The target is the bacterial endoribonuclease L-PSP.

Target sequence: MRPVRLHAPDAPAPKGFYSPAVRIGNLIFTAGQLPLDPKTGECLRGSVEEQTDLVIRNIKALLETNGSSLEHVVKSTIFIRSTDQWDAVNKVYSRYFENTTPPARGIYCGLDINYGLDIEMEVVAAIAEPEE

Starting nanobody, numbered sequentially along the chain: QLQLQESGPGLVKPSETLSLTCTVSGGSVSGSYEDWGWIRQPPGKGLEWIGHISFGDITFYNPSLENRVTISVDTSKNQFSLKLSSVTAADTAVYYCARSNIFSYEFEHRGQGTLVTVSS

Predicted complex (target, then binder):
């Protein structure tokens, strides 16, 4: 079975040699998502709460275009600039996943995030199955 | 075409709760990238940002008002709302609902505005 490059017309266009997301079987693997305007690619330089909110919305749009959703996320990987941002990031993240089966999660701190932003996030999600 | 319309009482007594609703037509209140907000203009003064709400019900409020403000969304009616508790005469203003632009702190597609007077 071969990986399939997925498309996300409502998310920022890739700026390099990578796919926005790849599907293999019933699993979708996203590239790292940044808090960018989906239309213009402009960086959101607001609070880390605002950046986390936009990053998760970019992930949500990417998944829904490709037959998945936040409810089907199985793994979340979060990269943040500093440990002192952990509580703010966790607060926003938890709001989005509180009514789901919580994904397996890693949060990694102390990183230079591209463009001087505060957060980058990627997920693995399953394709949504029809309910019986 | 997106249209926003404020509704609610034009007169509120001091210490009571100001309650306004914004009806959205020509678009959905629940889109993944829709942020909805409230602004006001007291008589003879500039515009004051009250707050906004994102898709995930994440709210961001003006710190000077945050203890008195609630913004919420009703997706079944395609509406969002403002509640401002414990009002005084200083809360007399024209209130506008709008689609928020989180990158510029500007508001897009502002409604026509509704005057709310706080008076005995």
């Amino acid at each position: 079975m071969r990986p399939v490059r997925l498309h996300a017309p409502d998310a920022p266009a890739p700026k390099g040699f990578y796919s926005p997301a790849v599907r293999i079987g019933n699993l979708i693997f996203t590239a790292g998502q940044l808090p960018l305007d989906p239309k213009t690619g402009e960086c959101l330089r607001g609070s880390v709460e605002e950046q986390t909110d936009l990053v998760i919305r970019n992930i949500k749009a990417l998944l829904e275009t490709n037959g998945s959703s936040l409810e089907h996320v199985v793994k979340s990987t979060i990269f943040i600039r500093s440990t002192d941002q952990w509580d703010a990031v966790n607060k926003v993240y938890s709001r989005y996943f509180e009514n789901t089966t919580p994904p397996a999660r890693g949060i990694y701190c102390g990183l230079d995030i591209n463009y001087g932003l505060d957060i980058e996030m990627e997920v693995v999600a399953a394709i949504a199955e029809p309910e019986e | 075409q997106l249209q926003l319309q404020e509704s609610g009482p034009g007169l509120v007594k001091p210490s009571e709760t100001l309650s306004l609703t914004c009806t959205v037509s020509g678009g959905s209140v629940s889109g993944s990238y829709e942020d909805w907000g409230w602004i006001r203009q007291p008589p003879g003064k500039g515009l004051e940002w009250i707050g906004h709400i994102s898709f995930g019900d994440i709210t961001f409020y003006n710190p000077s008002l945050e203890n008195r403000v609630t913004i919420s969304v009703d997706t079944s009616k395609n509406q969002f709302s403002l509640k401002l508790s414990s009002v005084t005469a200083a809360d007399t203003a024209v209130y506008y609902c709008a689609r928020s632009n989180i990158f510029s702190y500007e508001f897009e597609h502002r409604g026509q505005g509704t005057l709310v007077t706080v008076s005995s």

All structures and outcomes described here are computed predictions, judged at the binding interface rather than measured.

The first variant changes S to I at position 32, in CDR1, where the serine hydrogen-bonds to the target's K60. Carrying this change, the binder is predicted to bind far better than the starting design. The isoleucine lies against target R57, K60 and A61 and makes a backbone hydrogen bond to R57. Arginine and lysine have long aliphatic stems, and covering them is probably worth more than one exposed polar contact. This variant becomes the template, the best design so far, on which the next change is made.

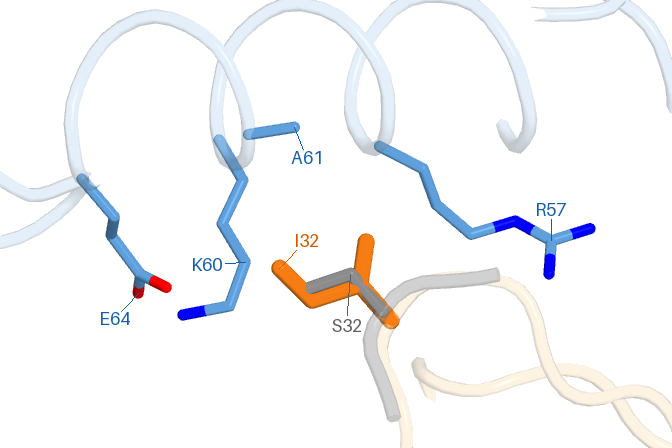
S to I at position 32, with the old side chain in gray, the new one in orange and target R57, K60, A61 and E64 in blue. Here and below, any dashes link polar atoms that lie close in one sampled model; the description keeps to bonds found in a majority of the models.

D to E at position 35 lengthens a CDR1 side chain that forms a salt bridge with target R57 while lying near the like-charged D53. In this model, the change appears to leave the binder far worse at binding the target. Both charge interactions persist, but neighbors shift: binder F55 and F60 gain contacts, while I58 loses target V92 and F103 loses target E42 and C43. The extra methylene seems to be accommodated at the expense of packing elsewhere. The template keeps D35.

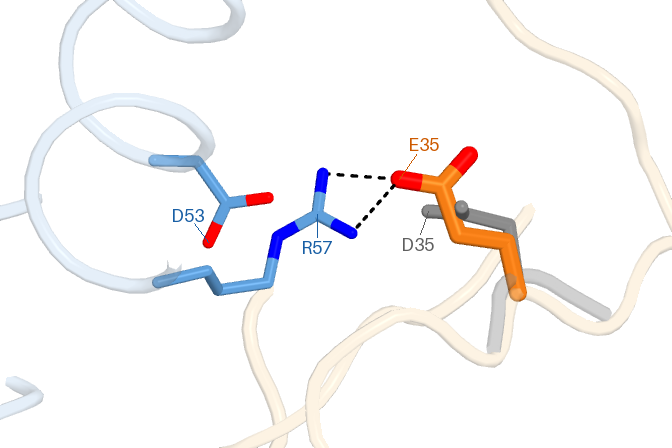
D to E at position 35, beside target D53 and R57.

D to G at position 57, in CDR2, removes the side chain of a residue that makes a backbone hydrogen bond to target R95 in the template. As a result, predicted affinity is gained. The glycine only grazes R95, so direct contacts do not explain the gain, though its backbone freedom may let the loop settle more comfortably. G57 is carried forward.

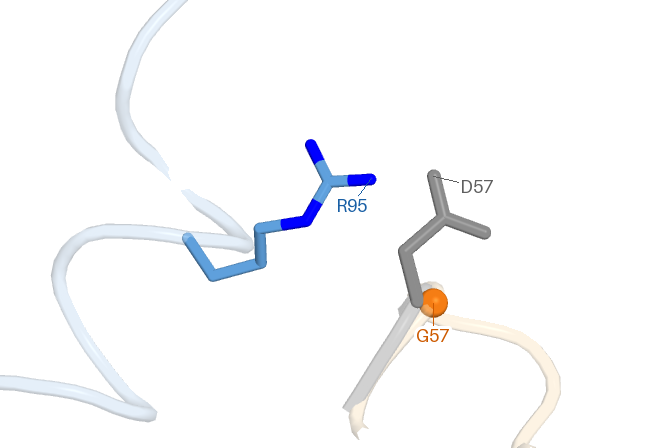
D to G at position 57, next to target R95.

F to L at position 103, in CDR3, replaces a ring resting on target D37, E42, C43, L44 and L54. Once leucine is introduced, the nanobody is expected to be a weaker binder. Leucine retains D37, E42 and L44 but misses the other two, and binder I102 shifts from target L44 to L54. The smaller side chain probably cannot span this patch, and F103 stays.

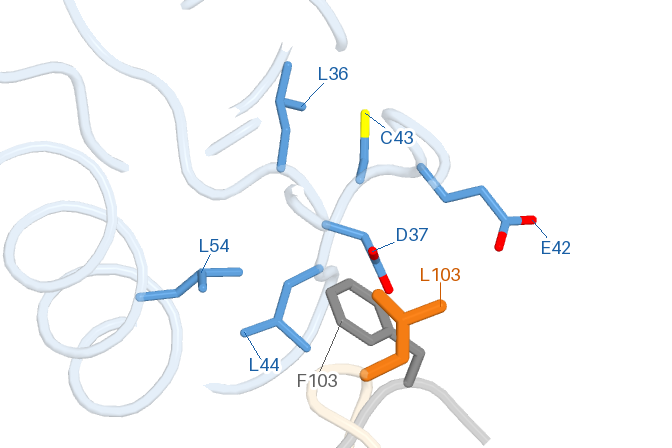
F to L at position 103, among target D37, E42, C43, L44 and L54.

G to L at position 56 adds a side chain to a CDR2 residue that makes a backbone hydrogen bond to target Y96. Modelled binding is sharply down against the template. Leucine touches Y96, but the backbone bond moves to target R95. Binder S54 loses its bond to target D53, and binder I58 trades D53 and V92 for Y96. The added bulk seems to displace the loop, so glycine is retained.

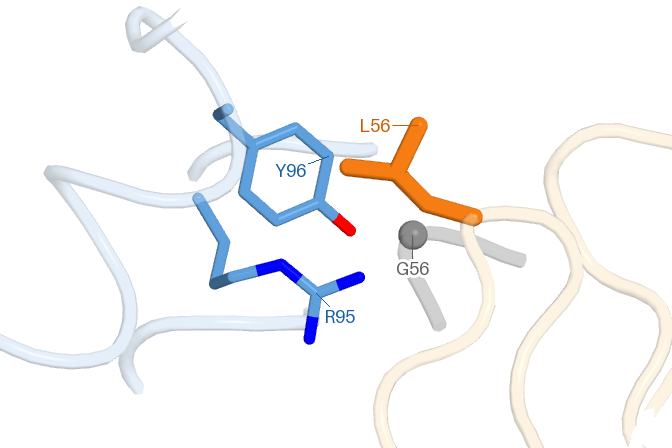
G to L at position 56, with target R95 and Y96.

I to D at position 32 puts a carboxylate where isoleucine covers target R57, K60 and A61. Computed scoring places this variant far below the template. No reliable bound arrangement emerges, so its contacts cannot be described. Despite the positive charges nearby, the site appears to favor nonpolar surface over either serine or aspartate. I32 remains.

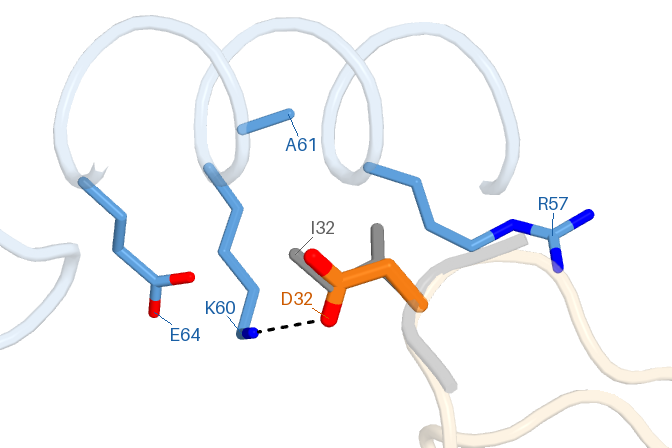
I to D at position 32, near target R57, K60, A61 and E64.

Y to R at position 105, in CDR3, replaces a tyrosine that only brushes target E50. Carrying arginine, the binder is improved in predicted binding relative to the template. The new side chain forms a salt bridge with E50, which likely turns a marginal contact into a useful one on this acidic stretch of helix. R105 joins the template.

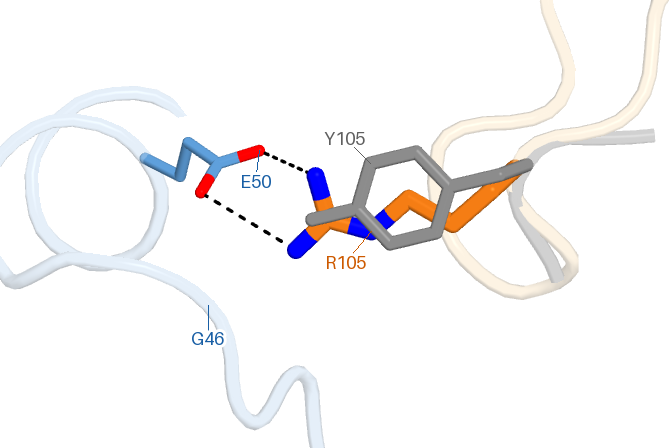
Y to R at position 105, with target G46 and E50.

F to Y at position 60 adds a hydroxyl to a CDR2 ring lying against target E49 and E50. In this model, the change appears to leave the binder better at binding the target. Tyrosine preserves both contacts and hydrogen-bonds to target D53, while binder D35 no longer sits close to that like charge. The gain plausibly comes from adding a polar bond without giving up packing. Y60 is adopted.

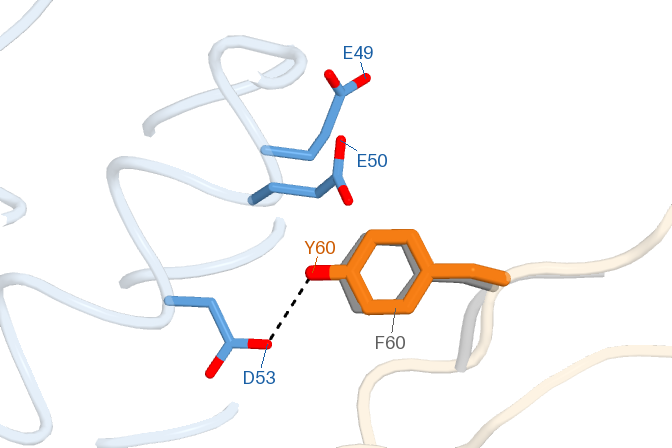
F to Y at position 60, alongside target E49, E50 and D53.

F to M at position 103 substitutes a flexible chain for the ring that spans target D37, E42, C43, L44 and L54. As a result, some computed affinity is lost. Like leucine, methionine fails to reach C43 and L54. In addition, binder Y33 loses packing against target N58, and binder I102 against L44. Hydrophobicity alone seems insufficient without the breadth of the ring, and the template keeps F103.

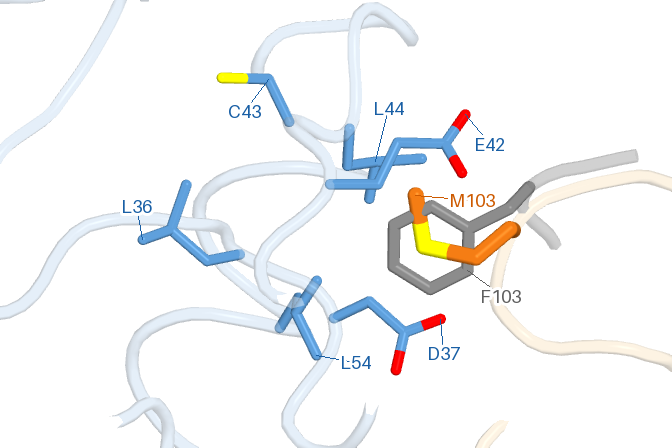
F to M at position 103, among target D37, E42, C43, L44 and L54.

G to A at position 56 adds just a methyl group to the glycine that bonds to target Y96. Once it is introduced, the nanobody becomes a weaker binder in the prediction. Alanine touches Y96 and, as with leucine, the backbone bond moves to target R95. The penalty is smaller than for leucine, suggesting a tight turn where the cost grows with side-chain size. G56 stays.

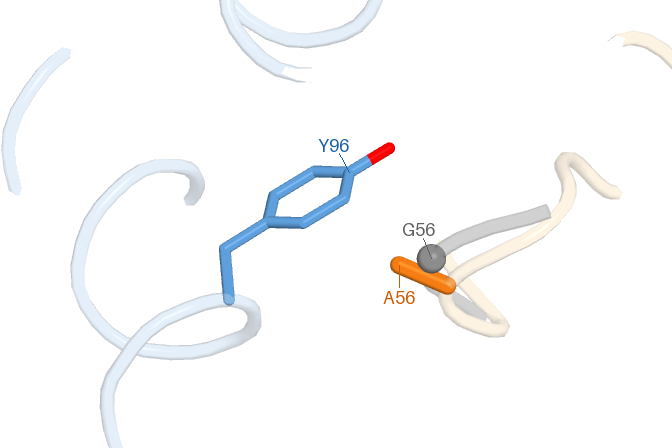
G to A at position 56, next to target Y96.

S to F at position 54, in CDR2, replaces a hydroxyl that hydrogen-bonds to target D53. Predicted binding falls steeply against the template. The ring contacts target E50 and D53 but cannot supply that bond. Binder Y60 also loses its bond to D53, and binder Y33 and I58 each shed some packing. A bulky nonpolar group probably deprives the carboxylate of its partners, and S54 is retained.

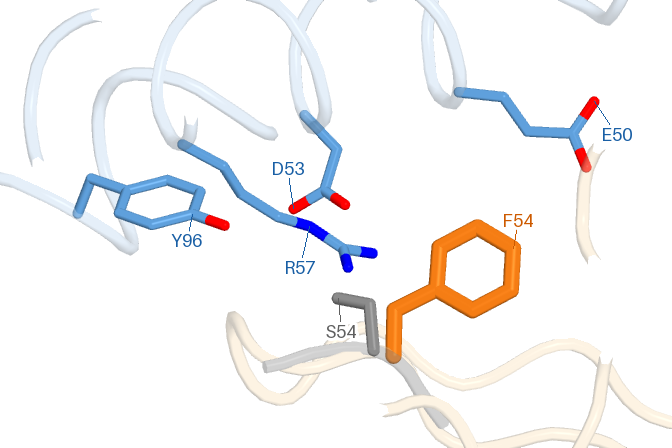
S to F at position 54, with target E50, D53, R57 and Y96.

I to F at position 58 enlarges a CDR2 residue nestled against target D53, V92 and R95. Scoring of the modelled complex puts it far below the template. Phenylalanine keeps V92 and R95 but leaves D53, and the bond from binder Y60 to D53 disappears, although binder G57 gains a backbone bond to R95. Disruption around D53 is again a likely cause. The template keeps I58.

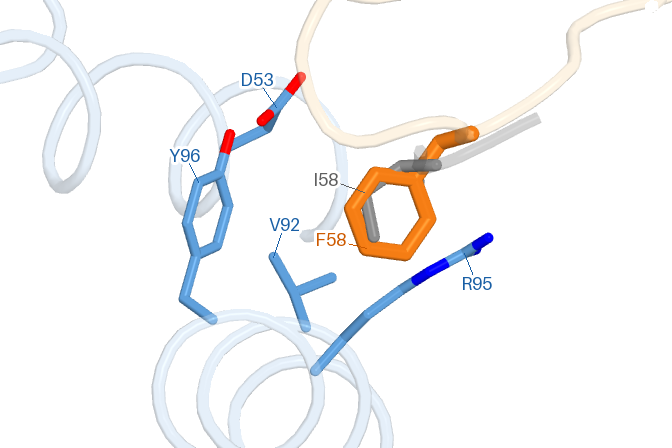
I to F at position 58, beside target D53, V92, R95 and Y96.

F to L at position 55 exchanges a CDR2 ring that leans on target R57, K60 and Y96. Carrying leucine, the binder is greatly impaired in predicted binding. Leucine still meets K60 and Y96 but no longer R57, and binder F103 loses target E42. A broad, flat face may be needed to cover all three side chains at once, so F55 remains.

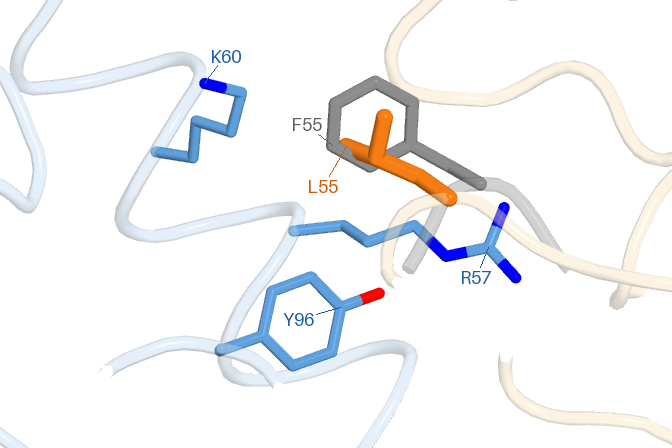
F to L at position 55, against target R57, K60 and Y96.

I to L at position 102 moves the branch point of a CDR3 side chain in contact with target L44. In this model, the change appears to leave the binder worse at binding the target. Leucine also touches L44, so the contacts offer no explanation, though a finer difference in shape may matter. I102 is kept.

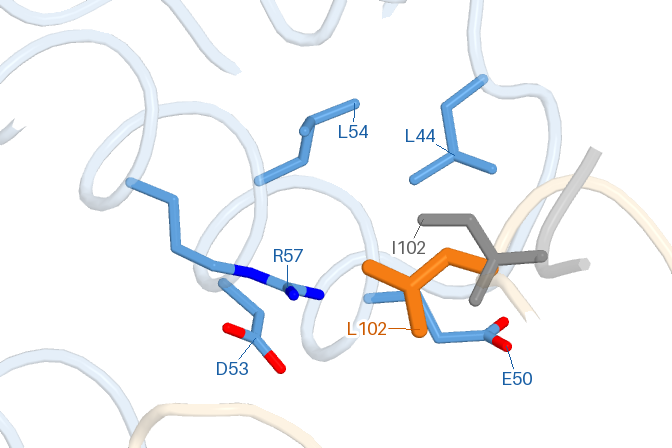
I to L at position 102, with target L44, E50, D53, L54 and R57.

Y to N at position 33 shortens a CDR1 residue that fits against target P38, L54, R57, N58 and A61, and hydrogen-bonds to N58 and the backbones of D10 and R57. As a result, a great deal of predicted affinity is lost. The variant yields no trustworthy placement on the target. Asparagine can form hydrogen bonds but presumably lacks the reach and surface to replace the ring. Y33 stays.

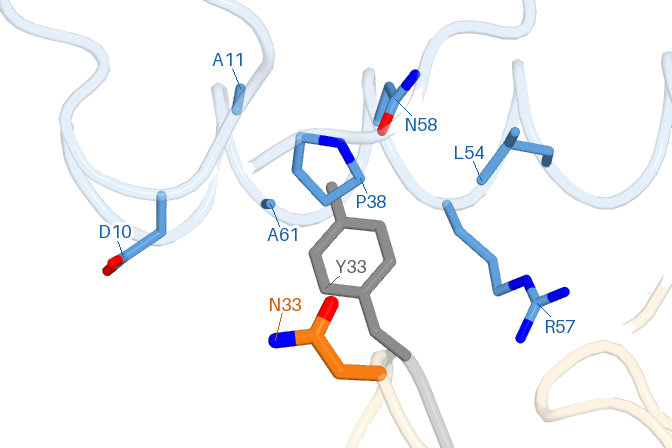
Y to N at position 33, with the variant laid onto the template's pose among target D10, P38, L54, R57, N58 and A61.

F to Y at position 55 adds a hydroxyl to the ring covering target R57, K60 and Y96. With tyrosine in place, the binder is predicted to be neither appreciably tighter nor weaker. All three contacts survive, and a hydrogen bond to K60 appears, perhaps repaying only the cost of taking the two groups from water. The ring seems to be what matters, and the template keeps F55.

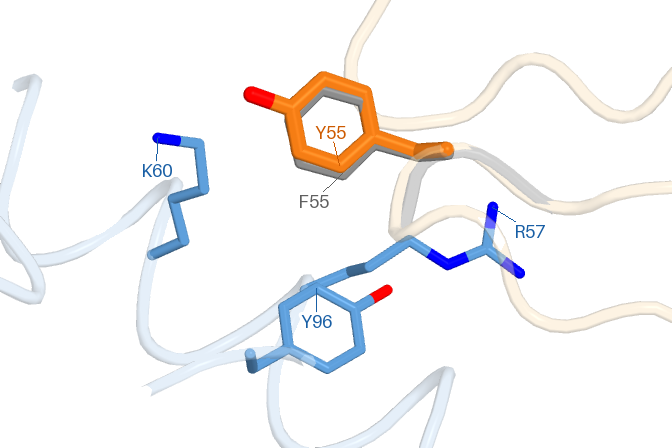
F to Y at position 55, against target R57, K60 and Y96.

The best design overall carries S to I at position 32, D to G at position 57, F to Y at position 60 and Y to R at position 105. It is predicted to bind far better than the start, and its interface is modelled with confidence.

Final sequence: QLQLQESGPGLVKPSETLSLTCTVSGGSVSGIYEDWGWIRQPPGKGLEWIGHISFGGITYYNPSLENRVTISVDTSKNQFSLKLSSVTAADTAVYYCARSNIFSREFEHRGQGTLVTVSS

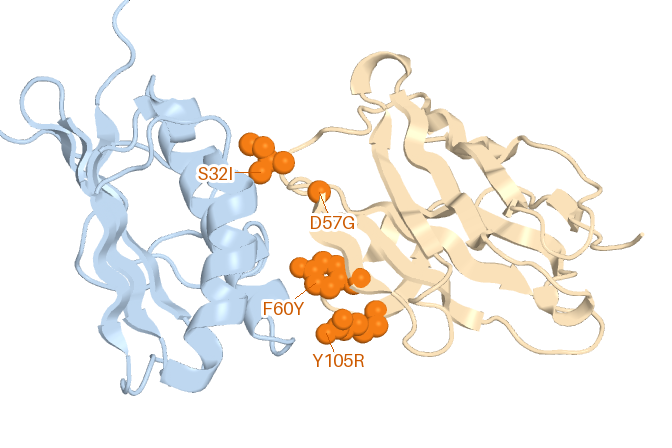
The whole final complex, with the target in pale blue, the binder in pale orange and the side chains that differ from the start as orange spheres.

Against this target, the predictions favor a binder built around three aromatic residues. Y33 combines packing and hydrogen bonds around target R57 and N58, phenylalanine or tyrosine at position 55 covers target R57, K60 and Y96, and F103 spans the target's loop around C43 and the helical L54. Isoleucine is the preferred nonpolar support among the residues tried at binder positions 32, 58 and 102.

The favored polar contacts address one target helix: binder S54 and Y60 hydrogen-bond to target D53, binder R105 pairs with E50, and the short acid at binder position 35 pairs with R57. Glycine suits binder positions 56 and 57. The predictions disfavor replacing the three rings with nonaromatic side chains, placing an acid at position 32, lengthening D35, and adding bulk at positions 54, 56 or 58, where CDR2 appears to have little room to spare.